Client: How does a nanobody grip a surface crowded with charged side chains that water already solvates well? The target is 6-carboxy-5,6,7,8-tetrahydropterin synthase from Belnapia.

Target sequence: MMTIWAECTVSAAHRFADYDMHGHTYIVRVSIREAEDGFLNAETFRDELLRIRRGVDHRCLNDVLETPTMEELARWFARELRKERYDVTEVQISRPEGLGCRLVLAG

Starting nanobody: EVQLVESGGGLVQPGGSLRLSCAASGFDLYELYIIGWVRRAPGKGEELVARINLYNGRTSYADSVKGRFTISADISKNTAYLQMNSLRVEDTAVYYCAKVFAGGSPSSDSFGYWGQGTLVTVSS

This is the structural model for those sequences.
Amino acid sequence: MMTIWAECTVSAAHRFADYDMHGHTYIVRVSIREAEDGFLNAETFRDELLRIRRGVDHRCLNDVLETPTMEELARWFARELRKERYDVTEVQISRPEGLGCRLVLAG
Amino acid sequence: EVQLVESGGGLVQPGGSLRLSCAASGFDLYELYIIGWVRRAPGKGEELVARINLYNGRTSYADSVKGRFTISADISKNTAYLQMNSLRVEDTAVYYCAKVFAGGSPSSDSFGYWGQGTLVTVSS
Repeated sequence: MMTIWAECTVSAAHRFADYDMHGHTYIVRVSIREAEDGFLNAETFRDELLRIRRGVDHRCLNDVLETPTMEELARWFARELRKERYDVTEVQISRPEGLGCRLVLAG
Repeated sequence: EVQLVESGGGLVQPGGSLRLSCAASGFDLYELYIIGWVRRAPGKGEELVARINLYNGRTSYADSVKGRFTISADISKNTAYLQMNSLRVEDTAVYYCAKVFAGGSPSSDSFGYWGQGTLVTVSS
């Protein structure tokens, strides 16, 4: 069984707790189990990840997520990709400042 | 209302041609990412015969139709097409257009948003 991944960036603003609105660049990596029939490949997956990214990129996360956190952004990506029937195994969100989170999914 | 509507089926002799259409209503066709044509023949399960990635134009075909069928899309008309040439009796089926989930398996759970289908009968 092969796991493949693709990565994109998200530039989004958020307001959380008592802090003012501010923006971050997030690095989003999503890992999926590859299908045995060979139709799905990394390039195809990356193209769809970039399409799905449009739902959050250059947006305010408060308008998309109930709680505008990296953890909820990871869950959002997992949900959107599962609507497309991807077998998502992991979503990693990081920021260039050297912090992030990893959502590990049993499948 | 969101729907896909197939048309263009009919009765045709072996060796003949038909062009099927799939019109999207209530949404933009490109939102599906991948659209395909699925056929169901009597006594057989579903077969994905052709698919097209609406983002980059790449296509793939089942071996049973390769070289004879061509899938295409016209985004400006919000419609996908299946050109079927050199038709054979075994191509007789109800043809459906459907969203093809890129992450789905080749089984029937890879398809969503079916129309009513259009019947193609190939007979002498």

Consultant: It has to repay the displaced water with polar partners and close packing. These binders exist only in computation, so structures and outcomes alike are predictions. Each round mutates the incumbent, the best design so far. Numbering runs sequentially along each chain, without an antibody scheme.

Client: Round 1 changes arginine 58 to tyrosine in the CDR2 loop and glycine 104 to aspartate in CDR3. What happens?

Consultant: The pair ranks lower than the start. Neither design docks reliably, so there are no contacts to explain why.

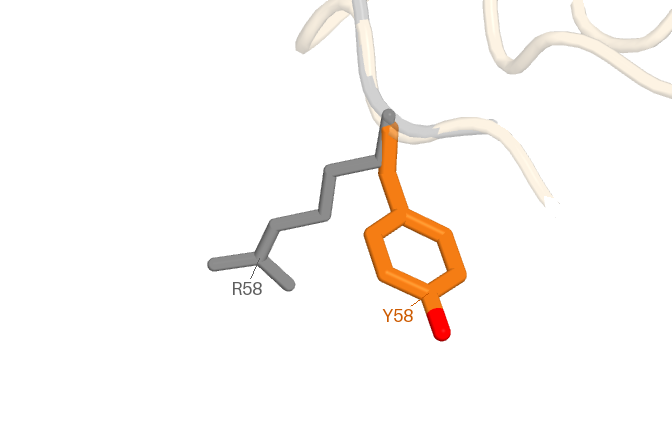
Arginine 58 to tyrosine, with the old binder overlaid on the new pose, old side chain gray and new orange; target residues, otherwise blue, are too distant to appear. In every panel, a dashed line is a polar contact in that particular model; the text goes by what most predictions agree on, which may be fewer bonds.

Client: And glycine 103 to proline, in CDR3?

Consultant: It is predicted to be harmful. Proline restricts the backbone, but with no settled pose that is only a possible cause.

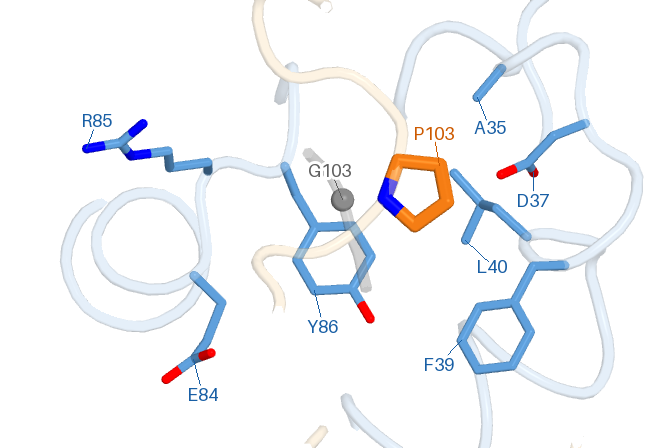
Glycine 103 to proline, with target Phe39, Glu84, Arg85 and Tyr86.

Client: Round 3 combines glutamate 31 to arginine in CDR1, arginine 58 to leucine and glycine 103 to leucine.

Consultant: Predicted affinity decreases. The placement is uncertain, and the mutations' effects cannot be separated.

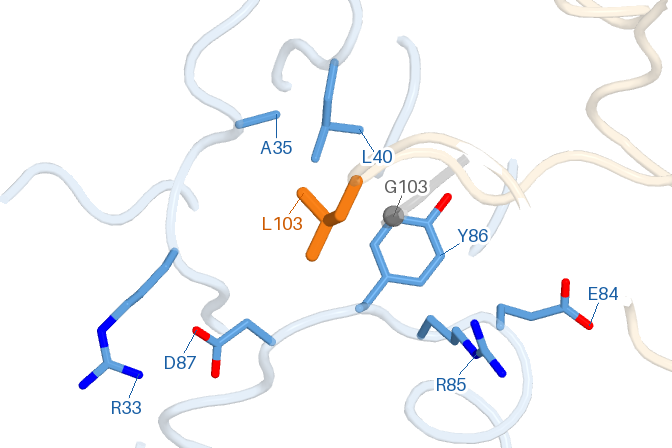
Glycine 103 to leucine, with target Leu40, Glu84, Arg85 and Tyr86.

Client: What about arginine 58 to tyrosine with two CDR3 mutations, lysine 99 to aspartate and phenylalanine 101 to tryptophan?

Consultant: They are predicted to diminish binding. The binder becomes more negative, but I cannot tie that to any trustworthy contact.

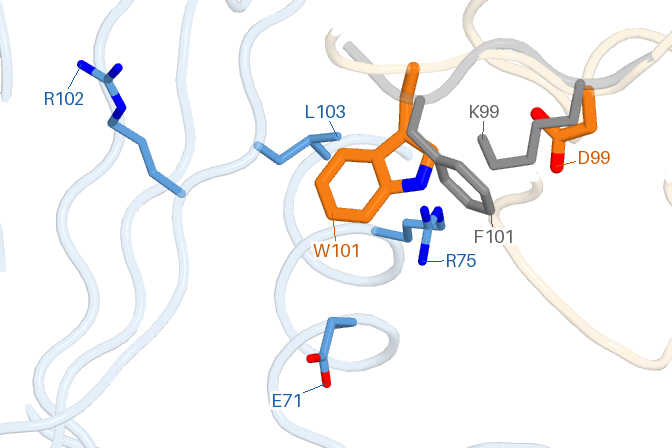
Lysine 99 to aspartate and phenylalanine 101 to tryptophan, old binder overlaid on the new pose, with target Glu71, Arg75 and Arg102.

Client: Round 5 stays within CDR3: phenylalanine 101 to tryptophan, alanine 102 to valine and glycine 104 to aspartate.

Consultant: This ranks lower. The added bulk and charge bring no convincing binding mode.

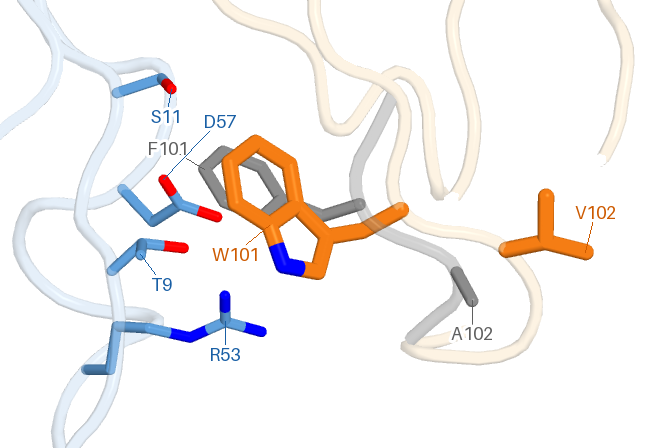
Phenylalanine 101 to tryptophan and alanine 102 to valine, old binder overlaid on the new pose, with target Thr9, Arg53 and Asp57.

Client: How do glutamate 31 to glycine and alanine 102 to phenylalanine fare?

Consultant: They are predicted to be harmful. CDR1 loses a charge and CDR3 gains a ring, but where either sits on the target is unresolved.

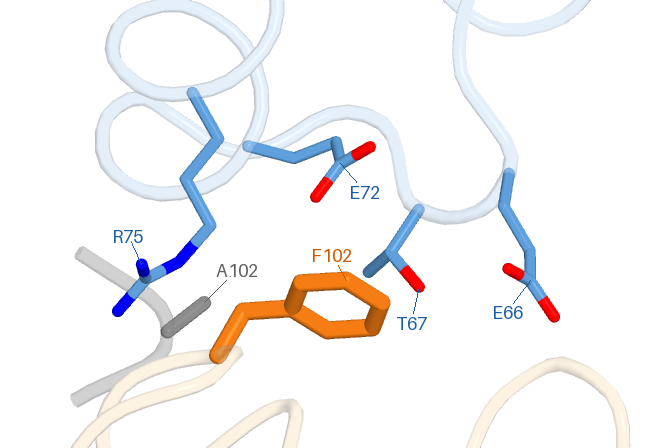
Alanine 102 to phenylalanine, old binder overlaid on the new pose, with target Glu66, Glu72 and Arg75.

Client: Round 7 brings tyrosine 33 to phenylalanine in CDR1, arginine 58 to asparagine and glycine 104 to aspartate.

Consultant: Predicted affinity falls, and the modelled complex is too doubtful to offer a reason.

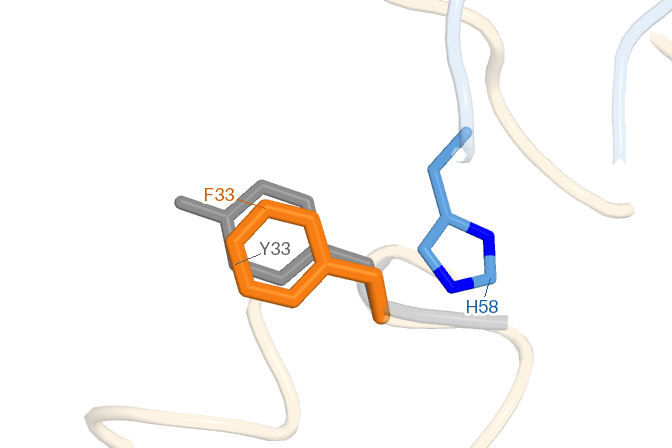
Tyrosine 33 to phenylalanine, old binder overlaid on the new pose, with target His58.

Client: And phenylalanine 101 to tryptophan with glycine 103 to tryptophan?

Consultant: That ranks below the starting design, still the incumbent. The two large rings yield no dependable pose.

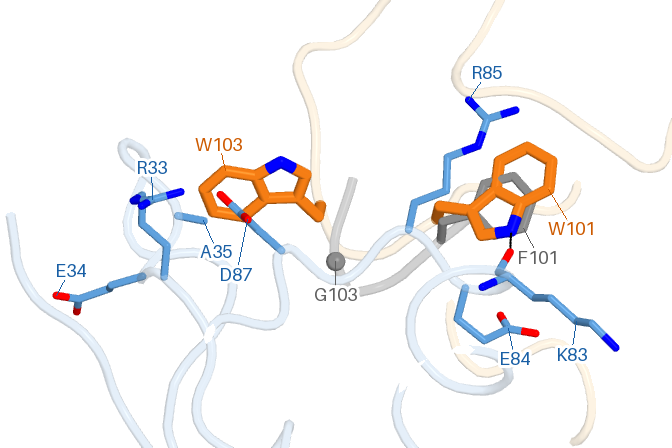
Phenylalanine 101 and glycine 103 to tryptophan, with target Lys83, Glu84 and Arg85.

Client: Round 9 changes isoleucine 34 to valine, in CDR1.

Consultant: It is predicted to boost binding and becomes the incumbent. The nanobody now takes a credible pose, with Val34 against target Phe39. Valine is one carbon smaller and may accommodate that ring better, though without a reliable earlier pose this is inference.

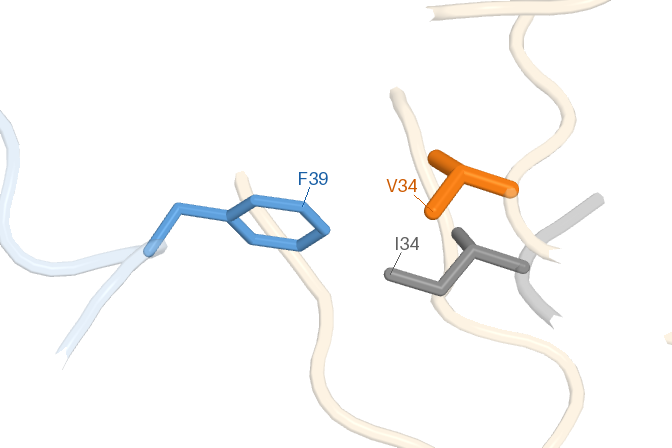
Isoleucine 34 to valine, with target Phe39.

Client: What of asparagine 53 to tyrosine in CDR2, with glycine 103 to valine and proline 106 to asparagine in CDR3?

Consultant: They rank lower. In the incumbent, Asn53 grazes target Phe39, Pro106 rests on target Asp37, and Gly103 forms a backbone-to-backbone hydrogen bond with target Glu84. The variant has no clear placement. Glycine may allow a loop shape that larger residues resist, consistent with the earlier mutations at 103.

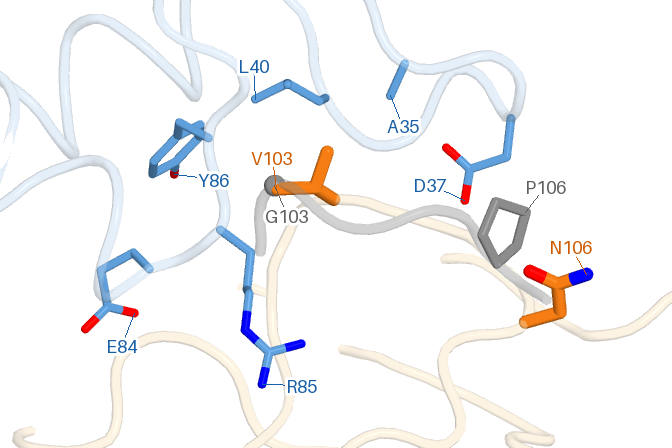
Glycine 103 to valine and proline 106 to asparagine, with target Asp37, Glu84 and Arg85.

Client: Round 11 pairs tyrosine 33 to glycine with arginine 51 to glycine in CDR2.

Consultant: Predicted affinity decreases. Binder Tyr33 hydrogen-bonds to target Glu48 and packs against it and Glu84, while binder Arg51 forms a salt bridge with target Asp37 and leans on Phe39. With both side chains gone the pose becomes uncertain, and either loss could be responsible.

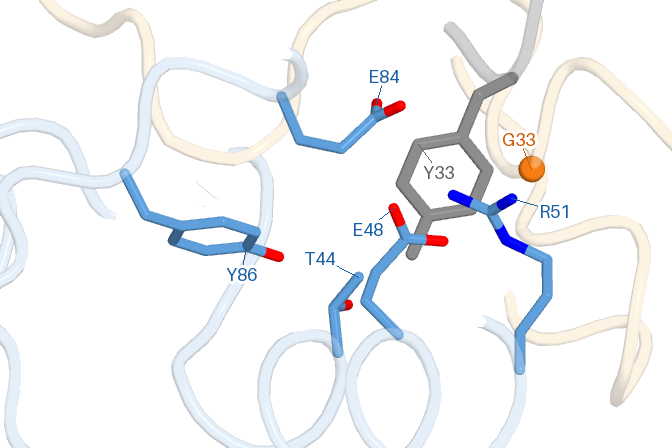
Tyrosine 33 to glycine, with target Glu48, Arg51 and Glu84.

Client: And arginine 58 to lysine, glycine 103 to threonine and, also in CDR3, aspartate 109 to serine?

Consultant: The set is predicted to be harmful, and it no longer docks reliably. The incumbent's Arg58 forms a salt bridge with target Glu43, and its Asp109 brushes target Arg85. Lysine keeps the charge, so I suspect the loss of Gly103, but this round does not isolate it.

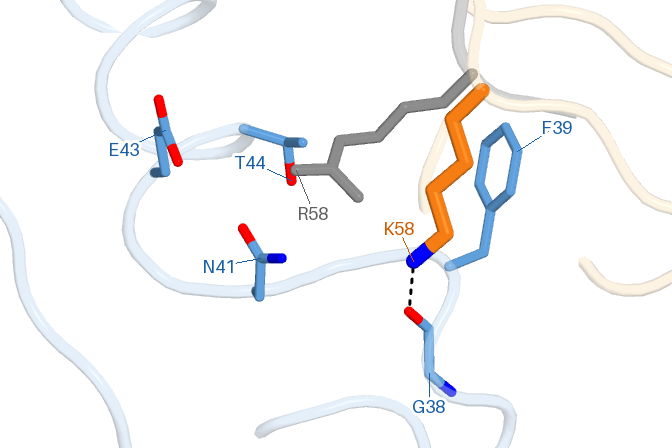
Arginine 58 to lysine, with target Phe39, Glu43 and Thr44.

Client: Round 13 takes tyrosine 30 to aspartate in CDR1 and arginine 58 to tyrosine.

Consultant: These are predicted to be harmless but no help, so the incumbent stays. Position 30 makes no lasting contact either way. Tyr58 exchanges the salt bridge for glancing contacts with target Phe39, Asn41, Glu43 and Thr44. Elsewhere, binder Tyr33 gains a hydrogen bond to the backbone of target Glu48, while it and binder Ala102 stop packing against target Glu84.

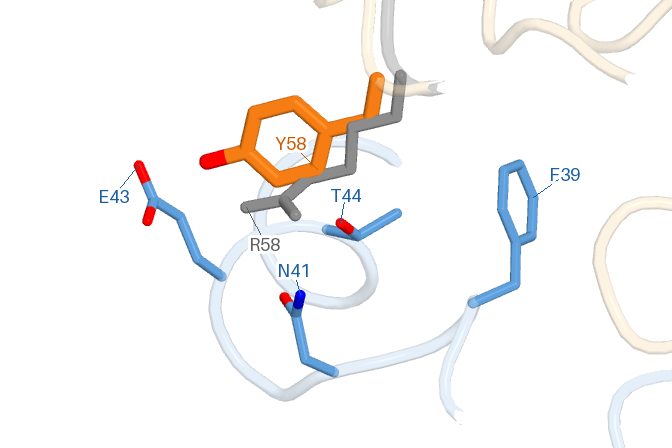
Arginine 58 to tyrosine, with target Phe39, Asn41, Glu43 and Thr44.

Client: What does arginine 58 to tyrosine do alone?

Consultant: Predicted affinity is essentially unchanged, and the mutation is not kept. Tyr58 packs against target Glu43 and hydrogen-bonds to it, apparently an even trade for the salt bridge. An ion pair can be worth little once both charges have shed their water.

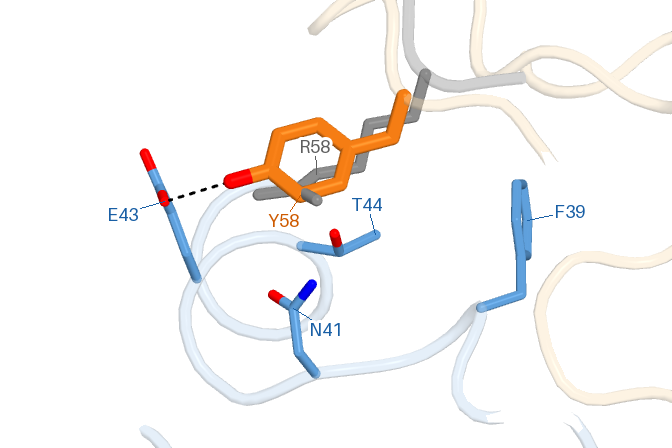
Arginine 58 to tyrosine alone, with target Phe39, Asn41, Glu43 and Thr44.

Client: Round 15 changes threonine 59 to isoleucine in CDR2 and valine 100 to lysine in CDR3.

Consultant: It ranks far lower and loses its defined pose. Thr59 only skims target Phe39, as Val100 does target Glu84, so the contacts do not explain so large a drop. Perhaps Val100 supports the loop from within, where a charge would be costly.

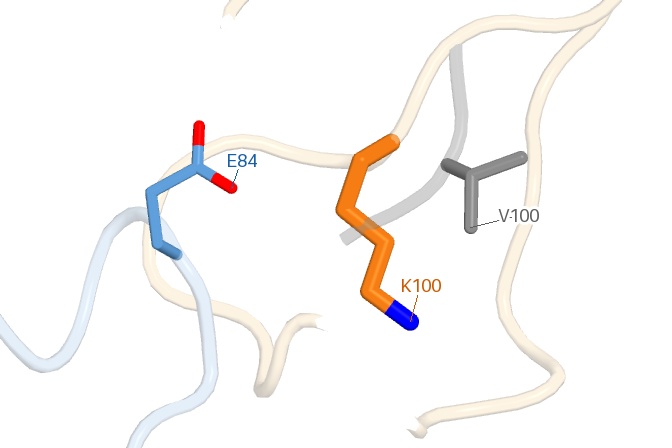
Valine 100 to lysine, the variant overlaid on the earlier design's pose, with target Glu84.

Client: How about tyrosine 33 to glycine with asparagine 53 to glutamine?

Consultant: They are predicted to be helpful, and both are kept. Where Asn53 only grazes target Phe39, the longer Gln53 packs against target Thr44 and hydrogen-bonds to its backbone and to Glu48. Gly33 gives up tyrosine's bond to Glu48, keeping faint contact with it and target Arg51. Binder Tyr30 now lies against target Arg51 and Arg54, hydrogen-bonding to the latter, while binder Ala102 loses its packing against target Glu84.

Glutamine may take over Glu48 as the ring vacates the space. Gly33 also appears in the lower-ranked round 11, so its accompanying mutation seems to matter.

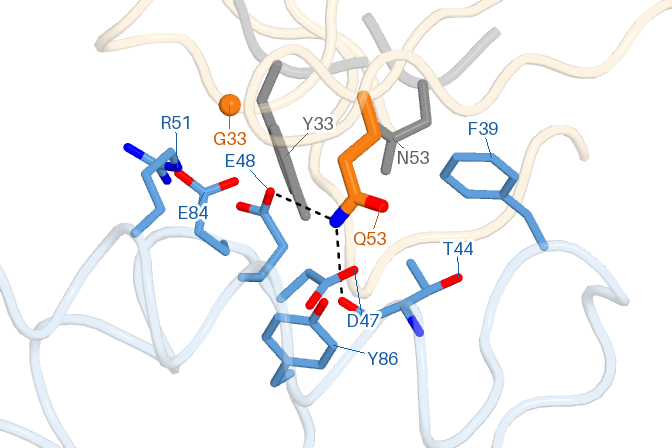
Tyrosine 33 to glycine and asparagine 53 to glutamine, with target Phe39, Thr44, Glu48 and Arg51.

Client: Round 17 combines arginine 58 to tyrosine with serine 108 to proline and serine 110 to asparagine in CDR3.

Consultant: This ranks higher and becomes the incumbent. Asn110 hydrogen-bonds to target Arg85, whereas Ser110 has no stable partner. Position 108 holds no steady contact before or after. Tyr58 packs against target Thr44, replacing arginine's bonds to Glu43 and Thr44, and binder Tyr30 loses its hydrogen bond to target Arg54. Since Tyr58 alone is neutral in an earlier background, the CDR3 pair plausibly supplies the gain, through the new bond or a stiffer loop.

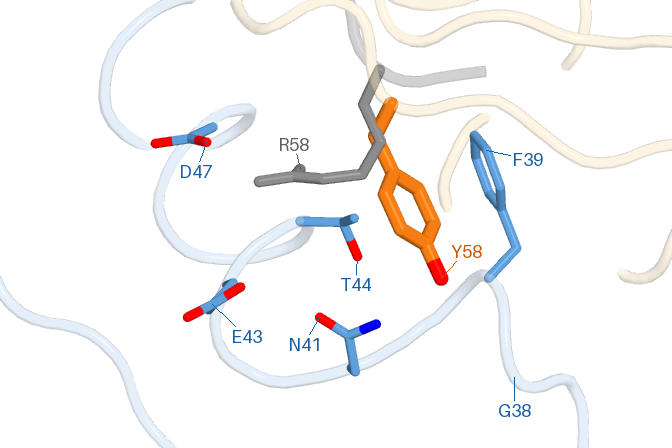
Arginine 58 to tyrosine, with target Phe39, Glu43, Thr44 and Asp47.

Client: And tyrosine 30 to aspartate, glutamate 31 to aspartate and aspartate 109 to serine?

Consultant: Predicted affinity increases, and all three are kept. Asp30 forms a salt bridge with target Arg54, where tyrosine only packs. Binder positions 31 and 109 retain their backbone hydrogen bonds to target Arg51 and Arg85, respectively. The salt bridge is the likeliest cause, though it is not isolated. In round 13 the same aspartate has no partner, which suggests that its value depends on CDR1 first reaching Arg54.

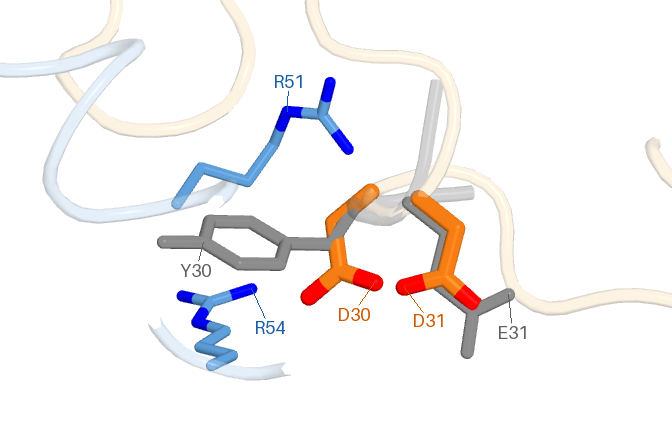
Tyrosine 30 to aspartate and glutamate 31 to aspartate, with target Arg51 and Arg54.

Client: Which design is best overall?

Consultant: That one, which ranks far higher than the start, although its predicted interface is only moderately certain. It carries Asp30, Asp31, Gly33, Val34, Gln53, Tyr58, Pro108, Ser109 and Asn110.

Its sequence: EVQLVESGGGLVQPGGSLRLSCAASGFDLDDLGVIGWVRRAPGKGEELVARIQLYNGYTSYADSVKGRFTISADISKNTAYLQMNSLRVEDTAVYYCAKVFAGGSPSPSNFGYWGQGTLVTVSS

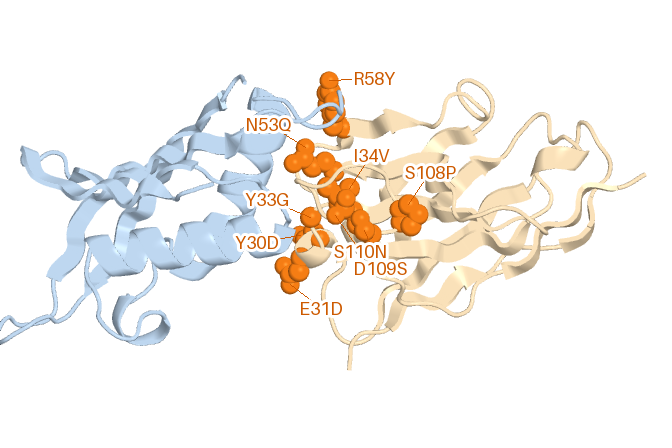
The whole final complex, target pale blue and binder pale orange, with side chains that differ from the start as orange spheres.

Client: So what does this target want from a binder?

Consultant: The predictions favor a snug seat for target Phe39, made from binder Val34, Arg51, Tyr58 and Ser60, with valine preferred over isoleucine at 34. That arginine also pairs with target Asp37.

Along the target helix from Thr44 to Arg54, they favor matched polar groups: binder Gln53 for Thr44 and Glu48, Asn56 for Asp47, and an acid at 30 for Arg54. Binder Tyr55 lays its ring across target Asp47, Leu50, Arg51 and Arg54.

At target Glu84 and Arg85, the favored CDR3 offers a positive Lys99 for the glutamate, an aromatic Phe101 against both, and an amide at 110 for the arginine. Small Ala102 and Gly103 hydrogen-bond to Glu84 through the backbone.

The predictions discourage replacing Gly103, enlarging 101 or 102, removing binder Arg51, or putting lysine at 100 or aspartate at 99 or 104, though most of those warnings come from combined mutations. Overall they favor modest side chains that reach a specific partner over added bulk.